A binder for this site had to cover greasy helical surfaces while also accommodating charged side chains and the exposed backbone of an extended segment. The target was a CBS domain-containing protein from Hadesarchaea archaeon, possibly a single domain of it, and the binder was an 87-residue minibinder. All structures and outcomes here were computed predictions, and no affinity was measured.

Target sequence: MSELSLRLRSRGLHMGIPVKELMSEKVVTVEVDTPLAKVAETMRRRNVGCVVVCERGKPVGVITEWDIMRKVVEKNLEPGRFRARDVMSSPLISVTRGTDVMEALKLMVKRRIRRLPVVEGGRLLGIVTLVDLFSVVQERREMVAEVEKIVGRK

Starting binder: MIVKEKDETLKTKKGNELKIRLRVEKEPDTPDNEYDFEVDIKYKKDGKVTESKQSGELEAEDPDDIDISWLIVYFIVAFLLQLKKKN

Predicted starting complex, target first:
């Protein structure tokens, strides 16, 4: 699969909005050695579908509910044998707080992901999501639903 | 020469509507991996229509590698963010 890149002739698509203005600073984390059952419990208790995995205080990966379903449950493997490091998506794909939101979107499209940790100097500052990019519209959940139909209908 | 084209219409329950057309074209005398795009957006909100037309270049090794659905999403987000900045 070849890479797709985008160059723009018009400066009208330059947003000038950094991800820090749209990101969530409350990020749920777990450690690399956290047992998978505890990861799932943390997701349920904190009502999140995604956690950032840290090692010695540094973000190193991400676990989504889909990762657990795909890597463990779908394969009929025993969850008790797994730690966060065994299930996480790595290496970590991230942006900085000054990254323009359109560059963050481009990265989400390129890597087929909906969530990006915001990291500077090895420190986790927040997380930005595809839904956050629609935060500027009143009907954002309806817009996200329509967008997901478009991308799921390849 | 048009190598890919897609139209989408996004509607909300309040009757607001966003229509977008994206065309990806190959022009003569350009590098083999370079394509032009043209995007047209018409957004109807509360009876008011806002239109946008933009163009640019993109790179792909093969036209089949162009994920036109994700490009549609990219331009919708860009358009909506630009509308907010004008307020």
């Amino acid at each position: 699969m070849s890479e797709l890149s985008l160059r723009l002739r018009s400066r009208g698509l330059h947003m000038g909005i950094p991800v820090k203005e749209l990101m969530s600073e409350k990020v749920v984390t777990v450690e690399v050695d956290t047992p998978l059952a505890k990861v799932a419990e943390t997701m349920r208790r904190r009502n999140v579908g995604c956690v950032v995995v840290c090692e010695r205080g540094k973000p190193v990966g991400v676990i989504t509910e889909w990762d657990i379903m795909r890597k463990v449950v779908e394969k009929n493997l025993e969850p008790g044998r797994f730690r966060a490091r065994d299930v996480m998506s790595s290496p970590l794909i991230s942006v900085t707080r000054g990254t323009d939101v359109m560059e963050a979107l481009k990265l989400m499209v390129k890597r087929r992901i909906r969530r990006l940790p915001v990291v500077e100097g090895g420190r986790l500052l927040g997380i930005v999501t595809l839904v956050d990019l629609f935060s500027v519209v009143q009907e954002r959940r309806e817009m996200v639903a329509e967008v997901e139909k478009i991308v799921g209908r390849k | 020469m048009i190598v890919k084209e897609k139209d989408e219409t996004l509607k909300t329950k309040k009757g607001n509507e966003l229509k977008i057309r994206l065309r990806v074209e190959k022009e003569p005398d350009t590098p083999d991996n370079e394509y032009d795009f043209e995007v047209d957006i018409k957004y109807k909100k509360d009876g008011k229509v806002t239109e946008s037309k933009q163009s640019g270049e993109l790179e792909a090794e093969d036209p089949d590698d162009i994920d036109i659905s994700w490009l549609i999403v990219y331009f919708i987000v860009a358009f909506l963010l630009q509308l907010k900045k004008k307020n």

Each trial was made on the parent sequence, meaning the best design up to that point, and compared with it.

Trial 1 was L58E, in the binder's fourth strand, where leucine had rested against target Leu6. The variant ranked better and became the parent sequence. Glu58 lay against target Leu8, and binder Asp67 gained contact with target Arg112. The new glutamate formed no salt bridge, so the benefit may have come from a small shift in seating.

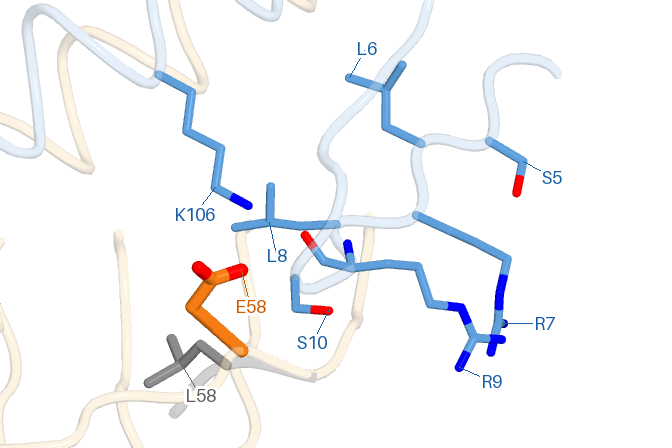
L58E beside target Leu6, Arg7 and Leu8, with the old side chain gray, the new one orange and target residues blue. The close-ups each come from a single predicted structure, whose polar contacts are dashed; the text counts only contacts that most of the models share.

Trial 2, F75Q, replaced a phenylalanine in the binder's helix that had no steady target contact in this parent. It underperformed in silico and was dropped. Gln75 only grazed target Leu8, and although binder Glu59 gained a salt bridge to target Arg11, binder Glu58 and Val73 lost hydrophobic partners. The ring may have supported neighboring side chains.

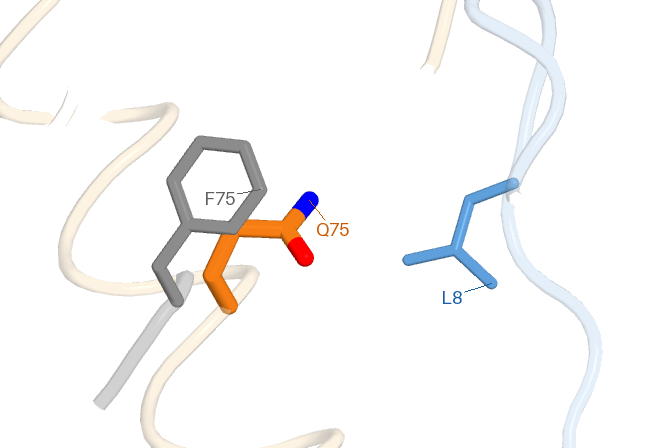
F75Q with target Leu8.

In trial 3, L80A shortened a helix residue that had packed against target Phe134 and Val137. The result was a poorer predicted binder and was not kept. Ala80 hardly reached target Val136 and Val137, suggesting that a methyl group was too small to cover this hydrophobic patch.

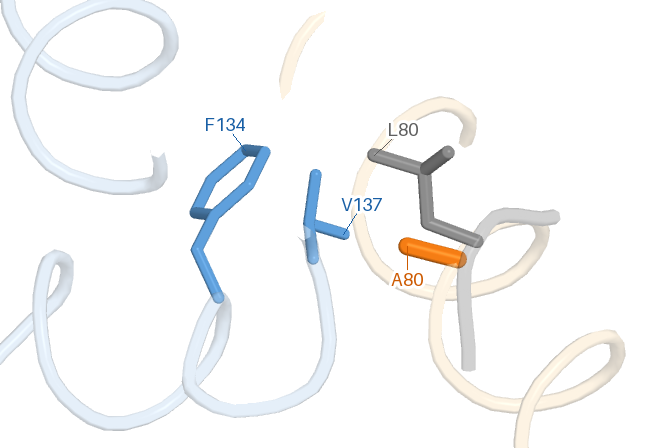
L80A with target Phe134 and Val137.

Trial 4 made K14R in a binder loop, where lysine had leaned on target Glu139. The ranking was essentially unchanged, and lysine stayed. Arg14 only brushed Glu139, so offering the same charge on a larger group apparently added nothing.

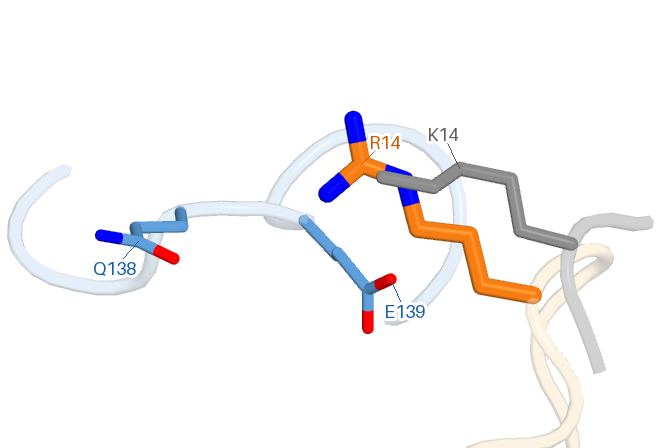
K14R with target Gln138 and Glu139.

Trial 5 combined S69D/L81W in the binder's helix. Ser69 had touched target Ile150 and hydrogen-bonded to its backbone, while Leu81 had contacted target Met15. The pair outperformed the parent sequence in silico and replaced it. Asp69 still touched Ile150 but lacked the hydrogen bond. Trp81 spread across target Met15, Ile17, Leu22 and Val136 and hydrogen-bonded to the backbone of Leu133. An indole, with its broad face and NH donor, plausibly suited this pocket, although neither substitution was tested alone. Elsewhere, binder Glu58 lost its hold on target Leu8.

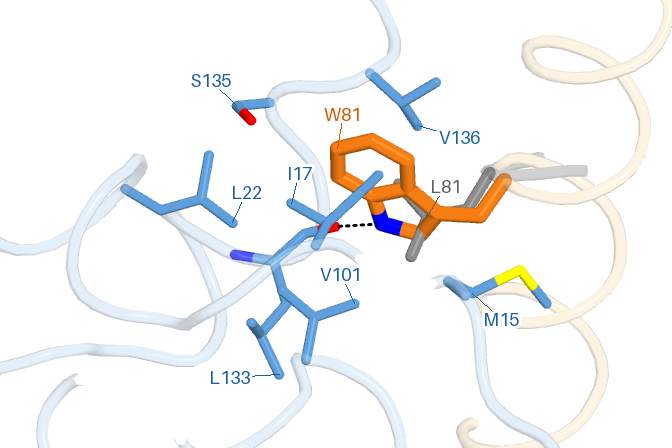
L81W among target Met15, Ile17, Leu22, Leu133 and Val136.

Y43R/Q54N, in trial 6, altered the binder's third and fourth strands. Tyr43 had been in marginal contact with target Val137, and Gln54 with target Leu4 and Leu6. The variant was about level by the score and was set aside. Arg43 found no steady partner, while Asn54 touched target Leu6 and hydrogen-bonded to its backbone. Contacts lost by binder Trp70 and Tyr74 may have offset that gain.

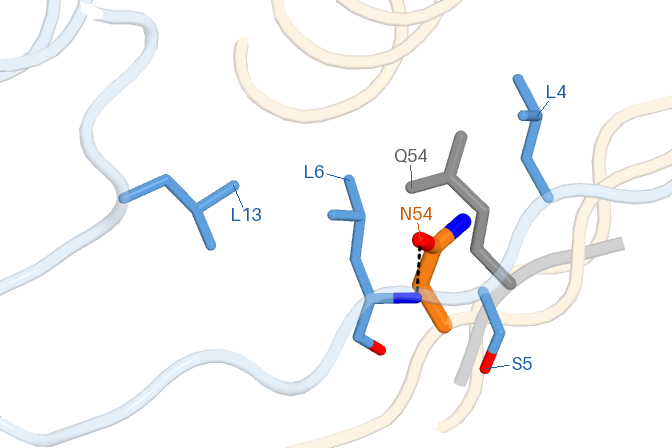
Q54N with target Leu4, Ser5, Leu6 and Leu13.

Trial 7 tested V3I in the binder's first strand, where valine had no steady contact with the target. It performed about equally in silico, so valine remained. Ile3 also stayed clear of the interface, which probably explained the indifference.

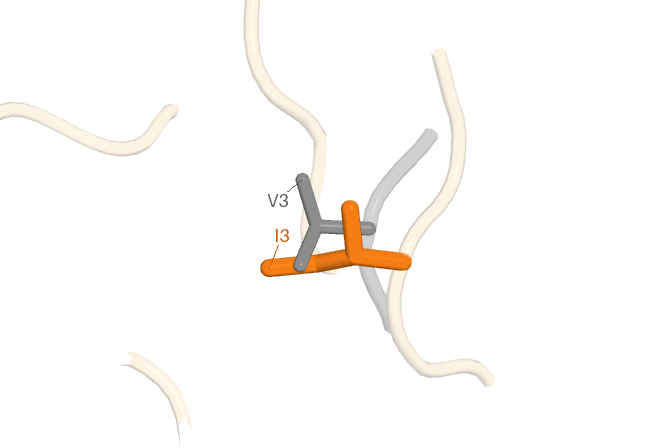
V3I, with no target residue near enough to be drawn.

Trial 8 introduced K13S/F75L. Binder Lys13, in a loop, had lain against target Glu142 and bonded to it through the backbone, and binder Phe75 by now contacted target Leu6 and Leu8. The pair was inferior by the score and was discarded. Ser13 kept the backbone bond and added another hydrogen bond to Glu142, but binder Thr12 and Asn16 lost theirs to target Glu139. Leu75 made no steady contact. Either a disturbed loop or the missing ring could have been responsible, the latter echoing F75Q.

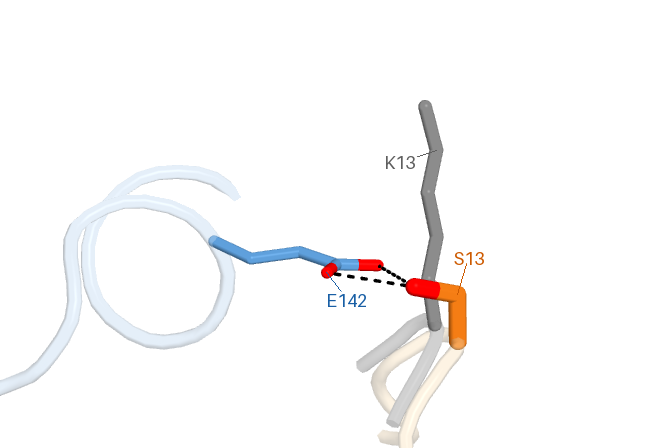
K13S with target Glu142, the old binder overlaid on the new pose.

In trial 9, V39S/E58L changed a third-strand valine and restored the original leucine in the fourth strand. Neither binder Val39 nor Glu58 had a steady target contact in this parent. The variant was a better predicted binder and was carried forward. Ser39 remained off the interface, while Leu58 packed against target Leu6 and Leu8. Binder Glu57 gained a backbone hydrogen bond with target Arg9, and binder Glu59 a salt bridge to target Arg7.

Leucine may have helped settle the paired strands, but the effect of V39S was not separated from it. Since the opposite swap had helped in trial 1, the preference at position 58 seemed to depend on the surrounding sequence.

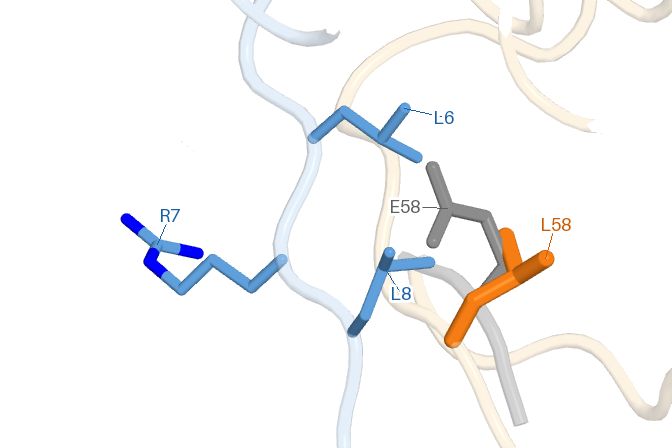
E58L with target Leu6, Arg7 and Leu8.

Trial 10 added a hydroxyl with F37Y, at a third-strand position that had just skimmed target Ser10. It ranked much the same and was not adopted. Tyr37 made only glancing contact with target Leu8 and Arg9, consistent with a peripheral position.

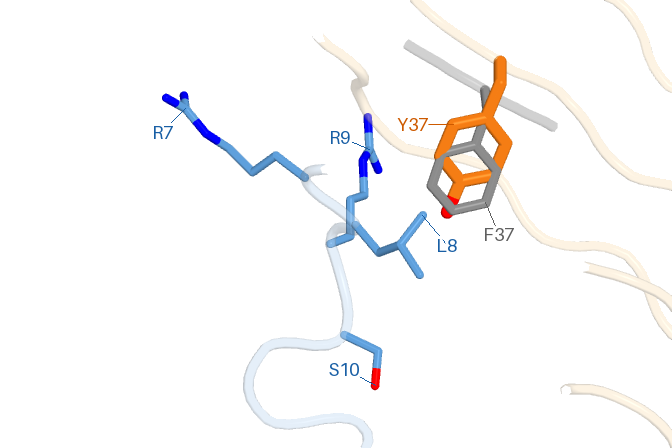
F37Y with target Arg7, Leu8, Arg9 and Ser10.

Trial 11 paired Y43V/E59L. Binder Tyr43 had scarcely met target Val137, whereas binder Glu59 had formed salt bridges with target Arg7 and Arg9 and a backbone bond with Arg7. This design ranked far worse and was dropped. Val43 had no steady contact. Leu59 bonded to the backbone of target Ser5 instead, and binder Glu57 lost its backbone bond to target Arg9. Removing the acid probably let the strand pairing slip, though a contribution from Y43V could not be excluded.

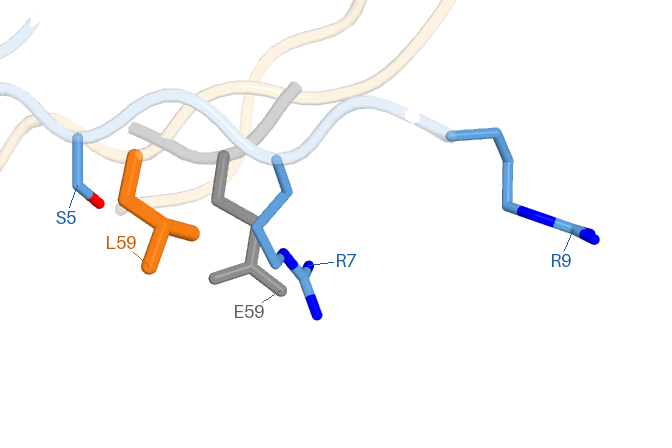
E59L with target Ser5, Arg7 and Arg9.

Trial 12 was E8K/Y74E. Binder Glu8, in the first strand, had touched target Ile150. Binder Tyr74, in the helix, had nestled among target Leu8, Leu13, Met102, Leu105, Lys106 and Val109. The variant underperformed by a wide margin in silico and was not kept. The binder took a different pose, with Lys8 grazing target Val151 and Glu74 forming a salt bridge to target Arg140. A carboxylate was probably ill suited to the largely hydrophobic pocket, although the charge reversal at position 8 may also have mattered.

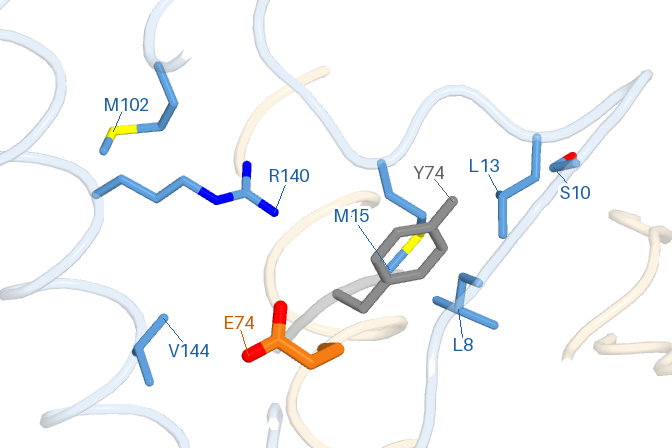
Y74E with target Leu8, Leu13, Met102 and Arg140.

Trial 13 made D69W/Y74L in the binder's helix, where Asp69 had touched target Ile150 and Tyr74 had filled the pocket just described. It was a much poorer predicted binder, and the parent sequence stood. Trp69 reached target Ile150, Arg153 and Lys154, but Leu74 retained only target Leu13, Met102 and Leu105. Binder Asp67 and Trp70 both lost target Arg112, and Trp70 also lost Arg114. Leucine may have underfilled the pocket, or the added tryptophan may have displaced the start of the helix.

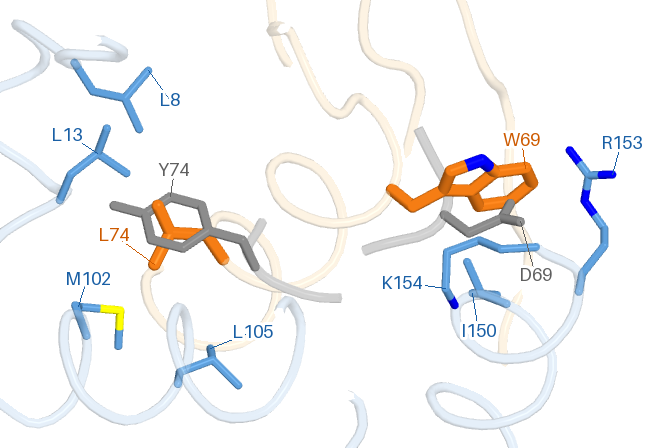
Y74L and D69W with target Leu13, Met102, Leu105, Ile150, Arg153 and Lys154.

In trial 14, L10Y/D67Q replaced a first-strand leucine that had contacted target Met143 and Glu146, and a loop aspartate that had formed a salt bridge with target Arg112. The design was far inferior by the score and was discarded. Tyr10 lay against target Glu146 and Ile150, giving up Met143, while Gln67 touched Arg112 without the charge pairing. Binder Ile76 also lost target Phe134. Both the bulkier ring and the missing salt bridge were plausible causes.

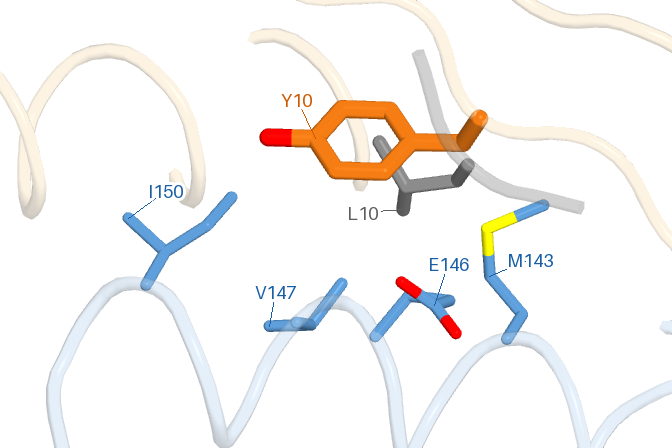
L10Y with target Met143, Glu146, Val147 and Ile150.

Trial 15 repeated L80A on the current parent, in which binder Leu80 still covered target Phe134 and Val137. It ranked far worse, so leucine was retained. Ala80 again hardly reached the target, and binder Glu57 shifted its backbone bond from target Arg9 to Arg7. Setbacks in two backgrounds suggested that this patch needed more bulk than alanine offered.

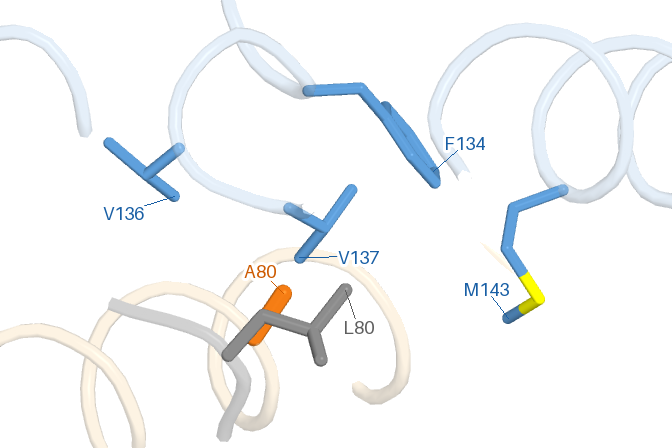
L80A with target Phe134, Val136, Val137 and Met143.

Trial 16 made E57I in the binder's fourth strand, where glutamate had been joined to target Arg9 by a backbone hydrogen bond. The variant was a comparable predicted binder and was not taken up. Ile57 preserved the bond and also leaned on Arg9, suggesting that the main chain did most of the work here.

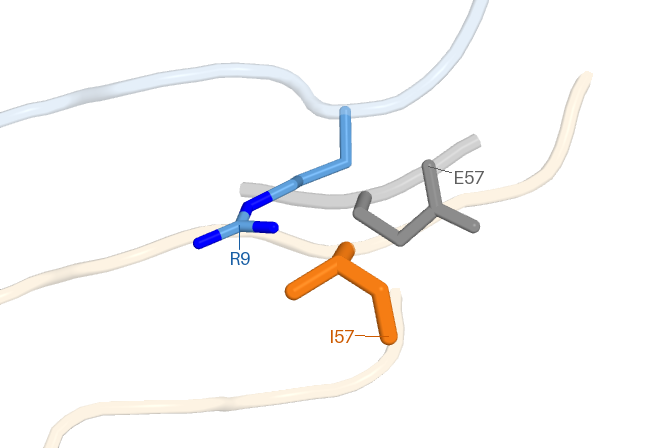
E57I with target Arg9.

The best design overall came from trial 9 and ranked far better than the start, with a confidently predicted interface. It carried V39S/S69D/L81W, position 58 having returned to leucine.

Final binder: MIVKEKDETLKTKKGNELKIRLRVEKEPDTPDNEYDFESDIKYKKDGKVTESKQSGELEAEDPDDIDIDWLIVYFIVAFLWQLKKKN

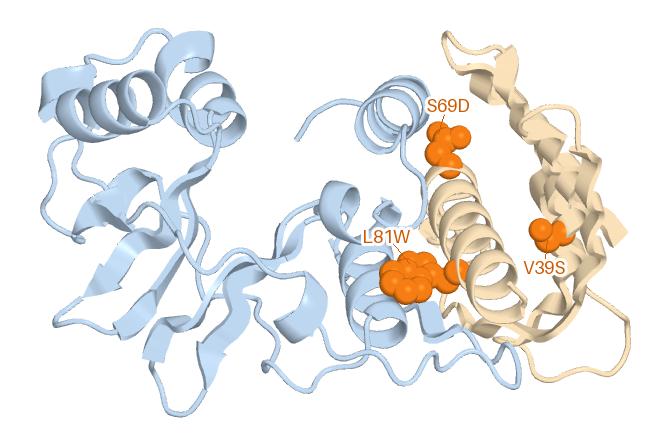
The final complex, with the target pale blue, the binder pale orange and side chains that differ from the start as orange spheres.

The predictions favored a binder helix with large hydrophobic side chains: Tyr74 in the pocket around target Met102 and Leu105, Leu80 over target Phe134 and Val137, and Trp81 beside target Met15 and the Leu133 backbone. Binder Trp70, never varied, covered target Val109, Arg112 and Leu130, and phenylalanine appeared preferable at binder position 75 despite its intermittent contacts.

Around that core, the predictions favored backbone pairing through binder positions 57 and 59, with acids at 59 and 67 facing target Arg7, Arg9 and Arg112. Binder Leu58 lay on target Leu6 and Leu8 in the final background, Leu10 met target Met143, and Thr12 and Asn16 hydrogen-bonded to target Glu139. Binder positions 3, 14, 37 and 57 tolerated the substitutions tried. The clearest changes to avoid were alanine at 80 and glutamine at 75. Paired substitutions also argued, less directly, against shrinking or charging Tyr74, enlarging Leu10, or removing the acids at 59 and 67.